The target, a bacterial dUTP diphosphatase, has the sequence: MSVCKFRGFEAVTGYEDTVQLPIRSTKHSGAYDFYSPLPVRIPPRQTVTIHTNVKAYMQPNELLLLFTRSSGGKKGLQLKNTTGLIDSDYYNNPDNEGNIILMLRNTNEIGGEDIIFSQGEKIAQGVFVNFLLADGDSLENHTVKRTGGIGSTGIFMKDTRLQEETNKHSKKKWIF

The starting design, a 64-residue minibinder, has the sequence: QQLTPAQRRQYIAKFAELHQPYAEELNRRGGPDLSGEELMAEVQQWLEDNAEEMRRFAEELLAQ

Predicted complex (target, then binder):
């Protein structure tokens, strides 16, 4: 018997047999570990683009925030355009089906170490948040059932290149 | 009261604007070393710290 899709992950079409879907980091954590679909090598000062072959569904009021993950001492790793922000409209979009894309940069100086991931190694983390924060909201409250309506395509995954250009021209001075 | 689709896009854009420097700093400072539990604590704190600003922005959008 199928259940209404509330929040979760699916394989992009064609990858059902090969992808490891994100799973919680610990029993009570709201953070989900993402796994590298293939061996990855990132030389110093380079950025590689990784298609995780995972898509995420969520409620219309939610975002999936993406961060680097510390595993194996991967110093210098940066998620390029650190606004890895996926909204509910990204799921099943006509351009790429909602395939979650990681742009990872090795910030080590030329001559430094490569950053390497094996296939199946934990490579990133995701956190679902409610972006219409009510008083008393917590990440645990994201289990409340809601059926999503309609919204825009996930702007940050599609606009990564524009965001890179914007970030180069407009540095934030302060936070909060 | 609900944001329209256009207002929702504006809200998400504001959220991303506030989040980007935090995410950059978090990835730089702790990304390689944070456990899932530590990440959740950081994100929860950031959300709480910015909740009022985002609520006021949503109210401004709804008043248009």
């Amino acid at each position: 018997m199928s259940v209404c899709k509330f929040r979760g992950f699916e394989a992009v079409t064609g990858y059902e047999d090969t992808v490891q879907l994100p799973i919680r980091s610990t029993k009570h954590s709201g953070a989900y570990d993402f796994y590298s679909p293939l061996p990855v090598r990132i030389p110093p000062r380079q950025t590689v683009t990784i298609h995780t072959n995972v898509k995420a569904y969520m409620q219309p009021n939610e975002l999936l925030l993406l961060f680097t993950r510390s595993s194996g001492g991967k110093k210098g790793l940066q998620l390029k355009n650190t606004t890895g922000l996926i909204d509910s409209d990204y799921y099943n979009n006509p351009d790429n089906e909602g395939n979650i894309i990681l742009m990872l940069r090795n910030t080590n100086e030329i001559g430094g170490e490569d950053i390497i991931f094996s296939q199946g190694e934990k490579i990133a983390q995701g956190v679902f948040v409610n972006f219409l924060l009510a008083d008393g909201d917590s990440l645990e409250n994201h289990t409340v059932k809601r059926t999503g309506g309609i919204g825009s395509t996930g702007i940050f995954m599609k606009d990564t290149r524009l965001q890179e250009e914007t970030n180069k021209h407009s540095k934030k001075k302060w936070i909060f | 009261q609900q944001l329209t689709p256009a207002q929702r896009r504006q809200y998400i854009a504001k959220f991303a604007e506030l989040h980007q420097p935090y995410a950059e700093e978090l990835n730089r400072r702790g990304g390689p070393d944070l456990s899932g539990e530590e990440l959740m604590a950081e994100v929860q704190q950031w959300l709480e710290d910015n909740a009022e600003e985002m609520r006021r922005f949503a109210e401004e959008l709804l008043a248009q």

The site centres on a hydrophobic surface formed by target strand residues Leu63, Leu65, Phe67, Val127 and Val129, with loop residues Leu85 and Phe131. The binder covers it with two helices, the first supplying Tyr11, Ile12, Phe15, His19 and Leu26, the second Leu39, Met40, Val43 and Leu47. At the polar margins, binder Arg8 pairs with target Asp87 and Asp89, and the loop joining the helices meets target Ser70. None of these binders has been made or assayed, so all structures and binding effects are predictions.

Each variant is built on the incumbent, the best design so far, and compared with it. The first, E24D/L34I/S35D, is predicted to impair binding severely. In the starting binder, Glu24 has no stable target contact, and loop residues Leu34 and Ser35 only graze target Gln125. The variant cannot be placed reliably on the target, and these sparse contacts do not explain why.

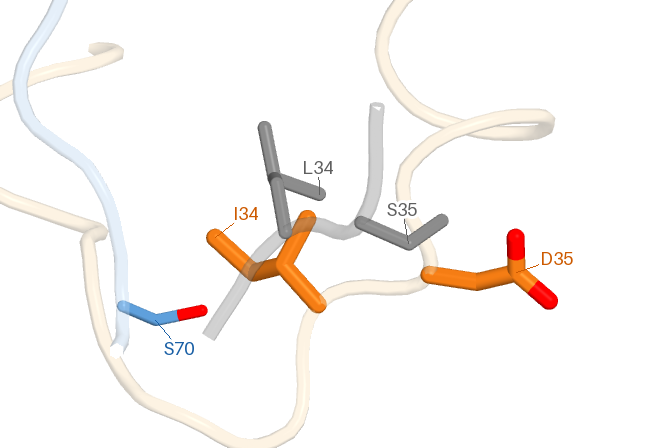
L34I/S35D is overlaid on the earlier pose near target Ser70, with old side chains gray, new ones orange and target residues blue. Here and below, any dashes link polar atoms that lie close in one sampled model; the text counts only contacts that most of the models share.

Y11L/P32M/D33L is expected to reduce affinity greatly. Binder Tyr11 lies against target Phe131 and Leu132 and hydrogen-bonds to the Phe131 backbone, while binder Pro32 and Asp33 rest on target Ser70. No dependable complex emerges for the variant. Leucine lacks tyrosine's ring and hydroxyl, a plausible cost, though the loop mutations may also contribute.

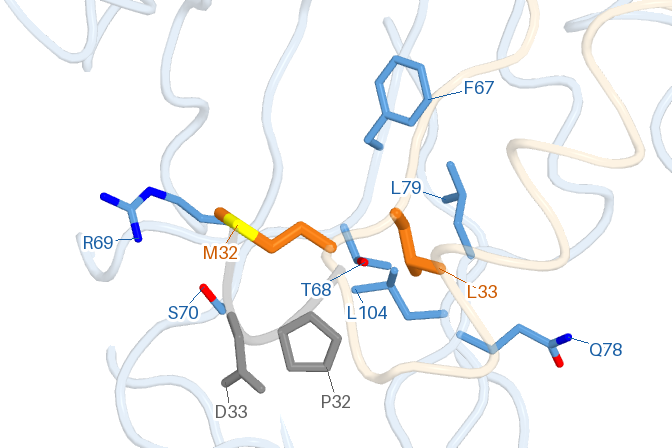
P32M/D33L is overlaid on the earlier pose beside target Thr68, Arg69 and Ser70.

Q20G/Y22N is predicted to impair binding sharply. Binder Gln20 only brushes target Thr82 and Thr83, and binder Tyr22 has no persistent partner, yet the variant has no well-defined binding mode. Glycine and asparagine are both poor helix formers, so the first helix may be destabilized.

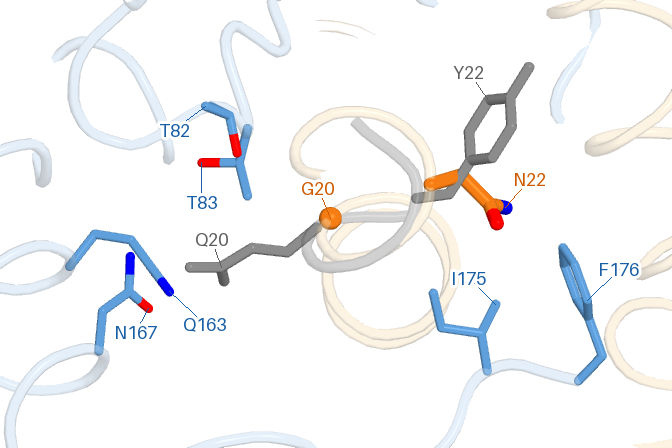
Q20G/Y22N appears on the earlier pose with target Thr82 and Thr83.

N27T/P32Q is expected to enhance affinity. Near the end of the binder's first helix, Thr27 keeps the hydrogen bond that asparagine makes to target Thr68 and adds packing against it. In the loop, Gln32 retains the backbone hydrogen bond with target Ser70, gains one from its backbone to Arg69, and lies along Thr68, Arg69 and Ser70, whereas proline touches only Ser70. A longer, flexible polar residue seems to suit this polar stretch, although the two mutations are not tested separately.

The binder also shifts: its Phe15 trades target Leu85 for Leu65, and its His19 gains contact with target Gly84 and a hydrogen bond to the Leu66 backbone. This variant becomes the incumbent, and both mutations are carried forward.

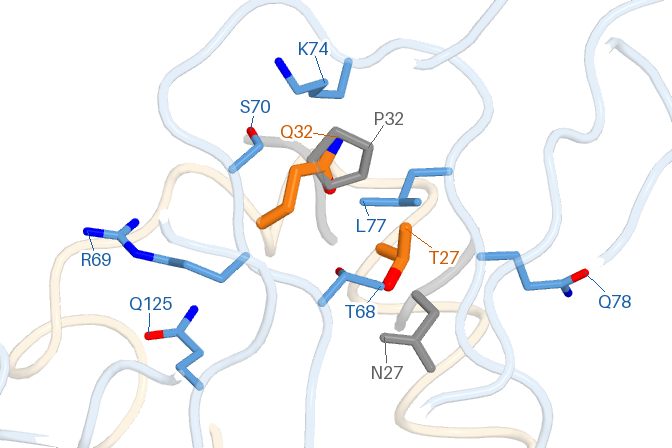
N27T/P32Q is shown with target Thr68, Arg69, Ser70 and Lys74.

Q1N/R8D is predicted to impair binding severely. Binder Gln1 has no lasting contact, but Arg8 forms a salt bridge with target Asp89, hydrogen-bonds to Ser88 and the Pro60 backbone, and leans on Phe131. The variant yields no reliable complex. Aspartate would bring negative charge to an acidic loop, making repulsion and the loss of these bonds likely causes.

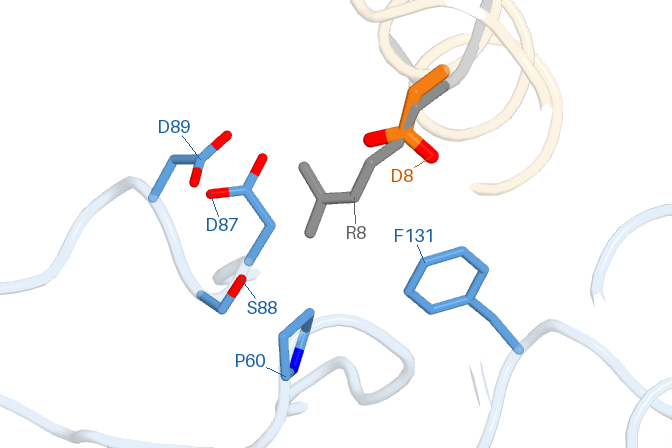
R8D is overlaid on the earlier pose among target Pro60, Asp87, Ser88 and Asp89.

R8L/L34N is expected to reduce affinity substantially. Leucine can make none of the side-chain bonds between binder Arg8 and the target's acidic loop. Binder Leu34 bonds to target Arg69 through its backbone, which asparagine could in principle preserve. The variant's placement is uncertain, but loss of the arginine is the readier explanation.

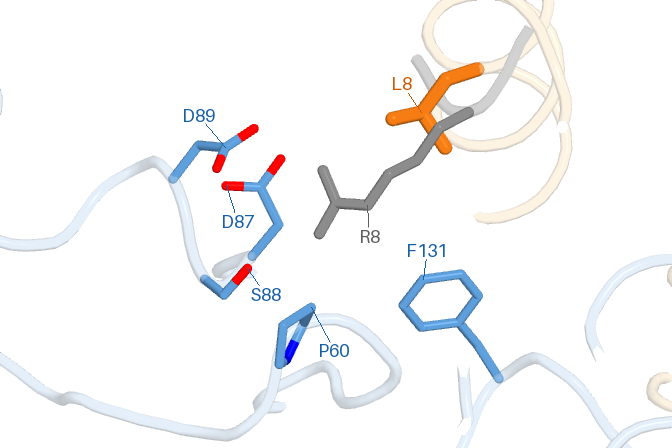
R8L appears on the earlier pose with target Asp87, Ser88, Asp89 and Phe131.

G36R/L39W/L47F, all in the second helix, is predicted to impair binding greatly. Binder Gly36 sits at the edge of contact with target Ser25, Ser29 and Ala31. Binder Leu39 fits against target Phe67, Gln125 and Val127, and binder Leu47 against target Val129. No credible arrangement is found for the variant. Every mutation adds bulk, which may hold the helix away from the strands.

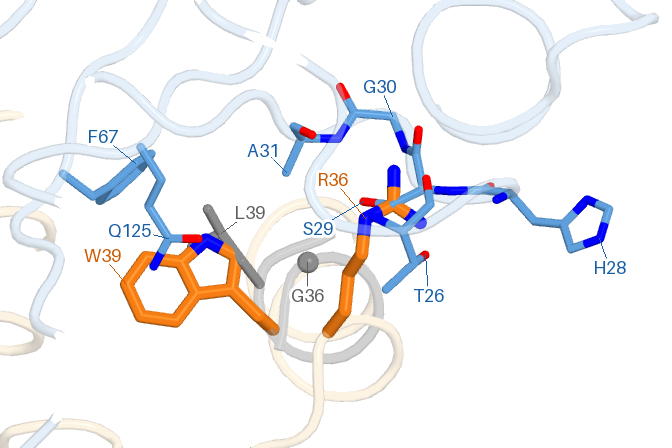
G36R/L39W is overlaid on the earlier pose near target Ser29, Ala31, Phe67 and Gln125.

H19E/M40Q/L47W is expected to reduce affinity sharply. Binder His19 contacts target Leu65, Phe67 and Gly84 and hydrogen-bonds to the Leu66 and Gly84 backbones, while binder Met40 covers target Gly30, Ala31 and Val127. The new contacts cannot be assigned with confidence. A charge and a polar amide probably suit these largely nonpolar surroundings poorly, and tryptophan may crowd target Val129.

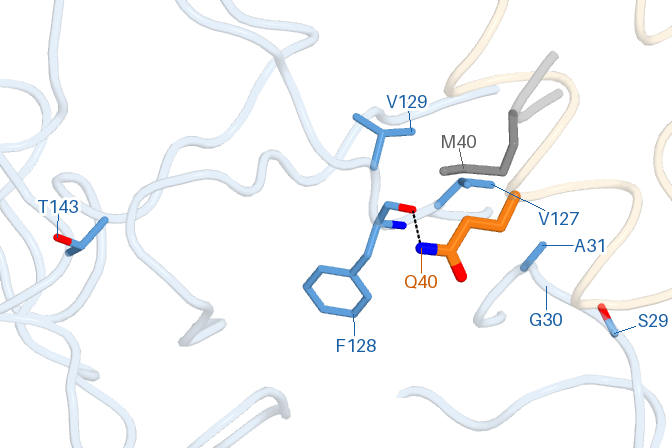
M40Q is shown with target Gly30, Ala31, Val127 and Val129.

Y11S/L39W is predicted to impair binding severely. Serine removes the ring that binder Tyr11 lays against target Phe131, and tryptophan must fit where binder Leu39 meets target Phe67, Gln125 and Val127. The variant has no trustworthy pose. A gap at one position, crowding at the other, or both could be responsible.

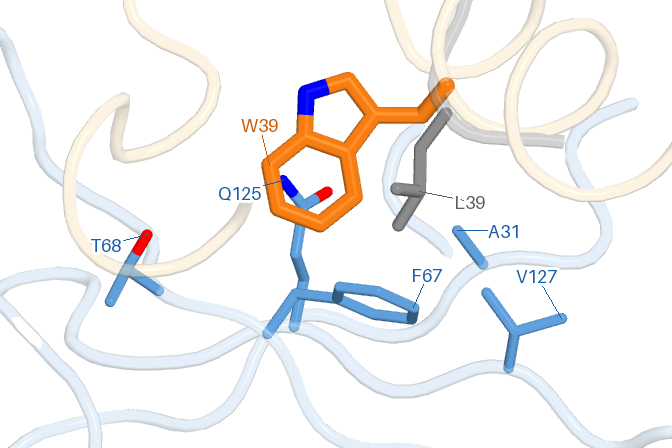
L39W appears on the earlier pose against target Phe67, Gln125 and Val127.

I12M/Y22M is expected to reduce affinity greatly. Binder Met12 keeps isoleucine's contacts with target Leu63 and Phe131 but loses Asp87, and binder Met22 touches target Phe67 as the incumbent's tyrosine does. The binder moves, however, giving up hydrogen bonds from its His19 to target Leu66 and its Gly31 to target Gln125, along with Thr27's packing on target Thr68. Flexible methionines may position the helix less precisely than a branched side chain and a ring.

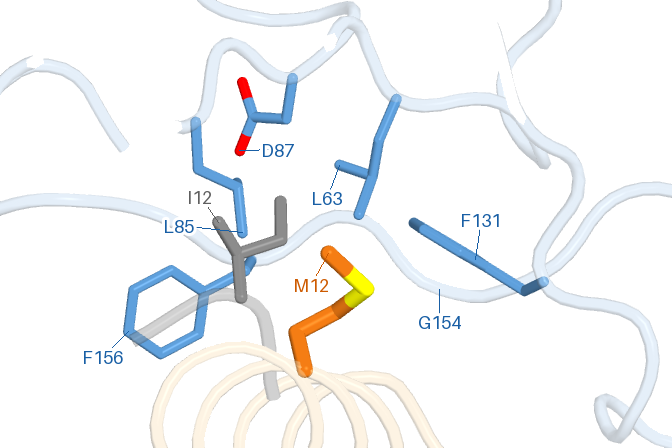
I12M is shown among target Leu63, Leu85, Asp87 and Phe131.

D33V/A58V is predicted to impair binding substantially. Binder Asp33 hydrogen-bonds to target Ser70, whereas binder Ala58 has no regular partner. The variant cannot be positioned reliably. Valine has no polar side-chain group and restricts the backbone, so it may disturb the loop's fit against the serine.

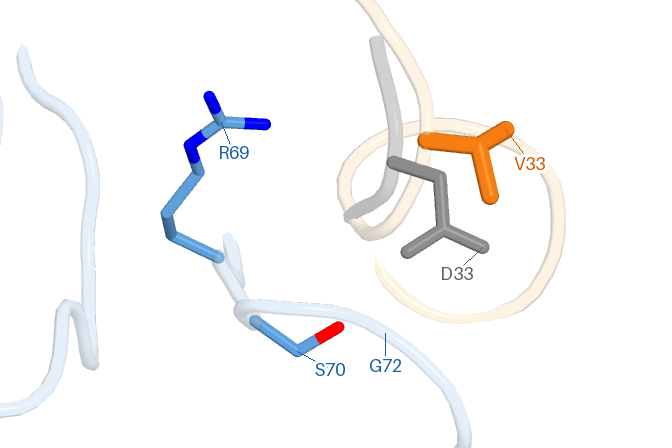
D33V is overlaid on the earlier pose beside target Arg69, Ser70 and Gly72.

Q20L/E37M is expected to reduce affinity sharply. Binder Gln20 rests on target Asn81, and binder Glu37 lightly touches target Thr26 and Ser29. No convincing complex results. Both mutations put hydrophobic groups beside polar neighbours, although such modest contacts hardly account for the size of the effect.

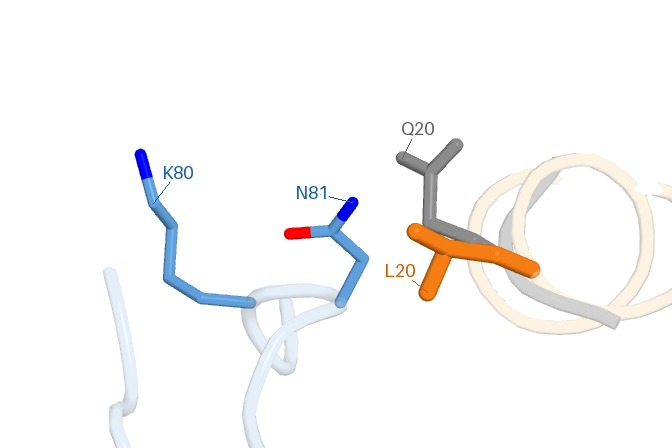
Q20L appears on the earlier pose next to target Lys80 and Asn81.

G36H/L39H is predicted to impair binding severely. One histidine adds a ring where binder Gly36 skims target Ser25, Ser29 and Ala31. The other replaces the leucine on target Phe67 and Val127 with a more polar group. The binding mode is unresolved, but crowding and poorer hydrophobic packing are both plausible.

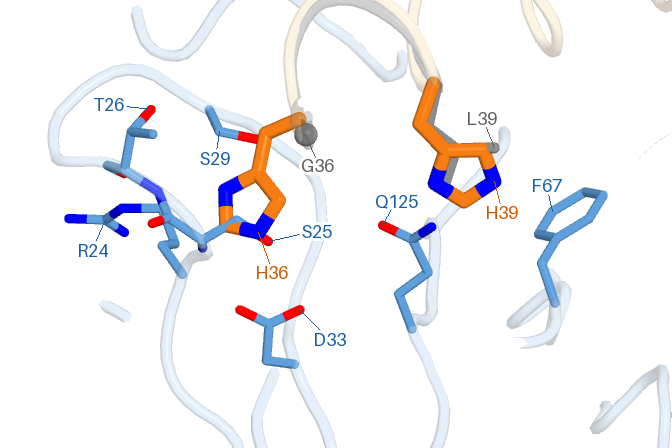
G36H/L39H is overlaid on the earlier pose with target Ser25, Ser29, Phe67 and Gln125.

H19T/A23I is expected to reduce affinity greatly. Binder Thr19 loses histidine's packing and hydrogen bonds and merely grazes target Leu85. Binder Ile23, despite its size, engages target Phe67 less than alanine does. In the shifted complex, binder Thr27 and Glu24 release target Thr68 and Gln78, respectively, and a new bond from binder Asp33 to the target Ser71 backbone does not compensate. Threonine may be too short to reach the strand, while isoleucine may push the helix away.

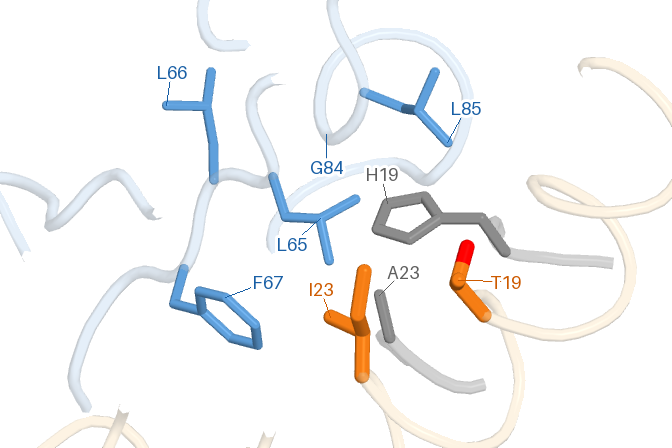
H19T/A23I is shown with target Leu65, Leu66, Phe67, Gly84 and Leu85.

G36Y/Q44M is predicted to impair binding substantially. Unlike glycine, binder Tyr36 packs against target Ser29, Asp33, Arg69 and Gln125, hydrogen-bonding to that aspartate and arginine. Binder position 44 stays disengaged. The binder shifts, however, and its Phe15 loses packing on target Leu65, its Thr27 loses packing on target Thr68, and its Gly31 loses the bond to target Gln125. The new local contacts appear to come at the expense of the wider fit.

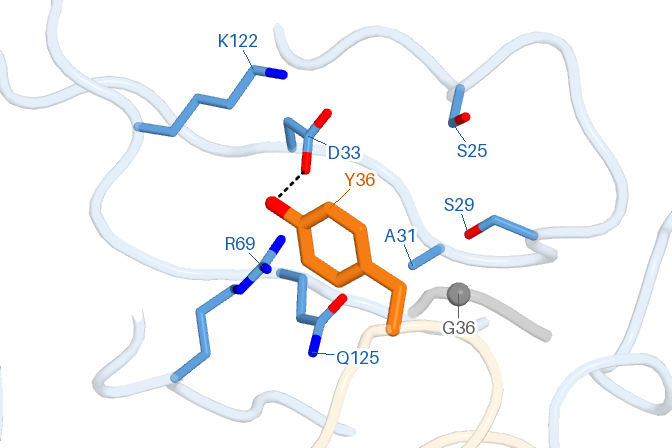
G36Y is shown among target Ser29, Asp33, Arg69 and Gln125.

L3F/H19F/Y22F is expected to enhance affinity. Binder Phe19 keeps histidine's packing on target Leu65 and Phe67 while giving up the Gly84 contact and the backbone hydrogen bonds. Binder Phe22 stays on target Phe67 without the tyrosine hydroxyl, and position 3 has no stable contact before or after. Nonpolar rings may match this hydrophobic strand better and cost less to remove from water, though no single mutation can be credited.

As the pose adjusts, binder Gln32 gains a hydrogen bond to the backbone of target Lys74, while binder Ala23, Glu24 and Thr27 lose packing on target Phe67, Gln78 and Thr68, respectively. The variant becomes the incumbent, with all three mutations retained.

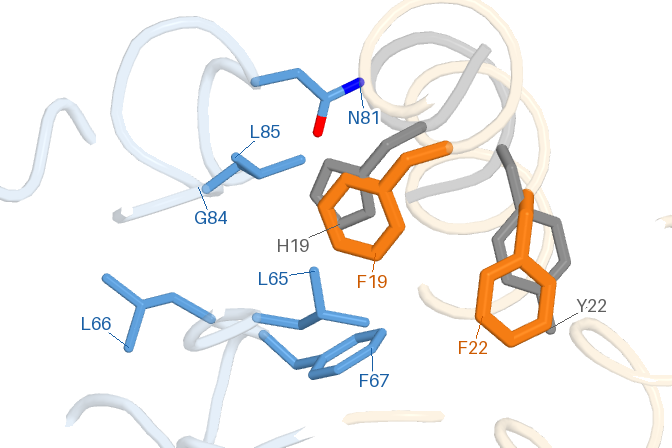
H19F/Y22F is shown against target Leu65, Leu66, Phe67 and Gly84.

R8H/E24N/G36S is predicted to impair binding sharply. The incumbent's Arg8 forms salt bridges with target Asp87 and Asp89 and bonds to Ser88 and Pro60, whereas His8 in the repositioned binder only brushes target Asp87 and Phe131. Binder position 24 remains marginal, and Ser36 gains a hydrogen bond to target Ser29. That gain probably cannot offset exchanging arginine for a shorter, mostly neutral residue.

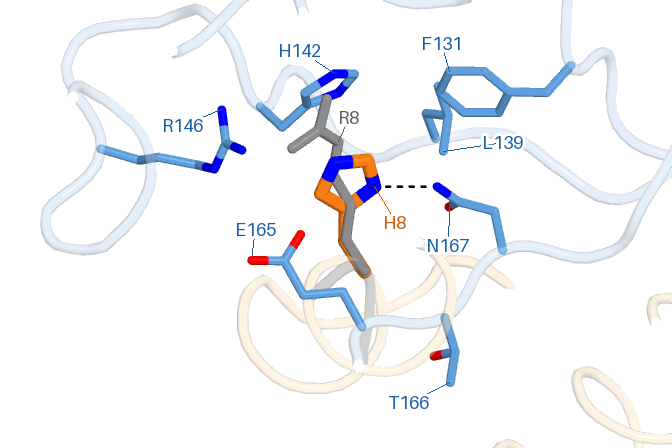
R8H is shown with target Phe131, the old binder overlaid on the new pose.

I12R/E37N/A51Q is expected to reduce affinity greatly. Binder Arg12 gains a salt bridge with target Asp87 but abandons isoleucine's contacts with Leu63 and Phe131. Binder Asn37 loses glutamate's hydrogen bond to target Thr26, and binder position 51 remains uninvolved. The pose changes, breaking the backbone bond from binder Gln32 to target Arg69. The added charge pair seems a poor exchange for the lost packing and hydrogen bonds.

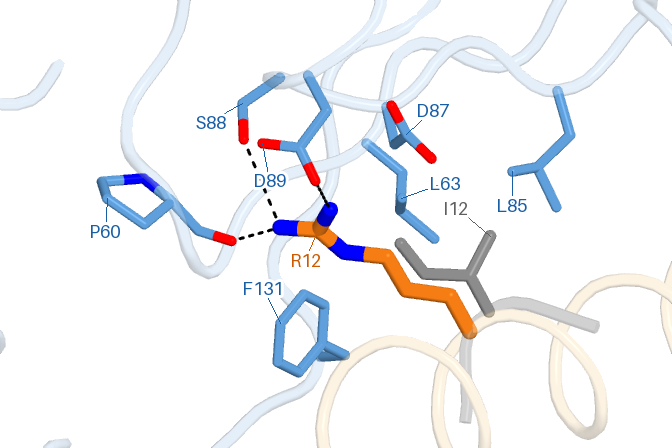
I12R is shown among target Leu63, Asp87, Asp89 and Phe131.

R8M/E52L/A58N is predicted to impair binding. In a shifted pose, binder Met8 lies against target Phe131 but makes none of arginine's polar bonds. Binder position 52 stays out of contact, and Asn58 just reaches target Leu133. The loss is smaller than in the other variants that replace Arg8, perhaps because methionine's long, flexible chain salvages some packing, though the accompanying mutations differ.

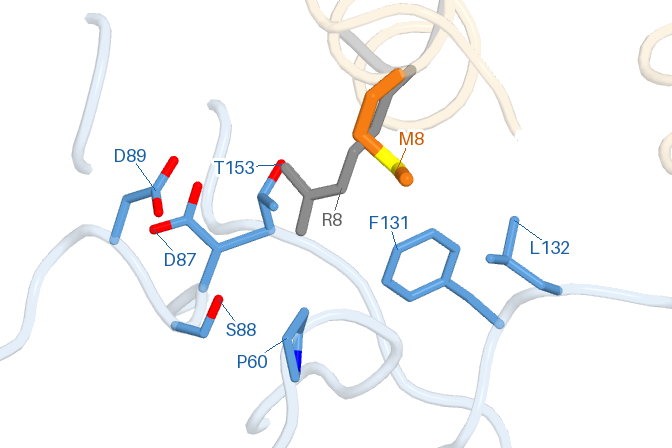
R8M is shown with target Pro60, Asp87, Asp89 and Phe131.

The best design overall carries L3F/H19F/Y22F/N27T/P32Q, which together are predicted to improve binding greatly over the start, and its interface is modelled with confidence. Its sequence is: QQFTPAQRRQYIAKFAELFQPFAEELTRRGGQDLSGEELMAEVQQWLEDNAEEMRRFAEELLAQ

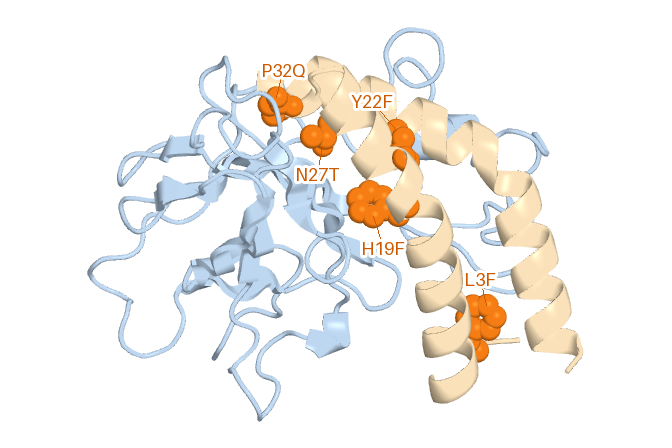
The final complex is shown with the target pale blue, the binder pale orange and side chains that differ from the start as orange spheres.

For this target, the predictions favor a hydrophobic binder face held between polar anchors. On the first helix, Tyr11, Ile12 and Phe15 cover the region around target Leu63 and Phe131, and nonpolar rings at positions 19 and 22 join Leu26 over the Leu65 and Phe67 patch. On the second, medium-sized hydrophobic residues at 39, 40, 43 and 47 cover target Phe67, Val127 and Val129. One anchor is binder Arg8, long and positively charged, facing target Asp87 and Asp89. The other is the binder loop of Gln32, Asp33 and Leu34, which hydrogen-bonds around target Arg69 and Ser70.

The predictions disfavor replacing binder Arg8 or Tyr11, enlarging Gly36, Leu39 or Leu47, placing charged or small polar residues on the hydrophobic face, and making positions 20, 33 or 37 hydrophobic. Because every variant combines mutations, these preferences are inferences. Across them, a new hydrogen bond or salt bridge does not rescue predicted affinity when the variant also gives up central hydrophobic packing or the arginine anchor.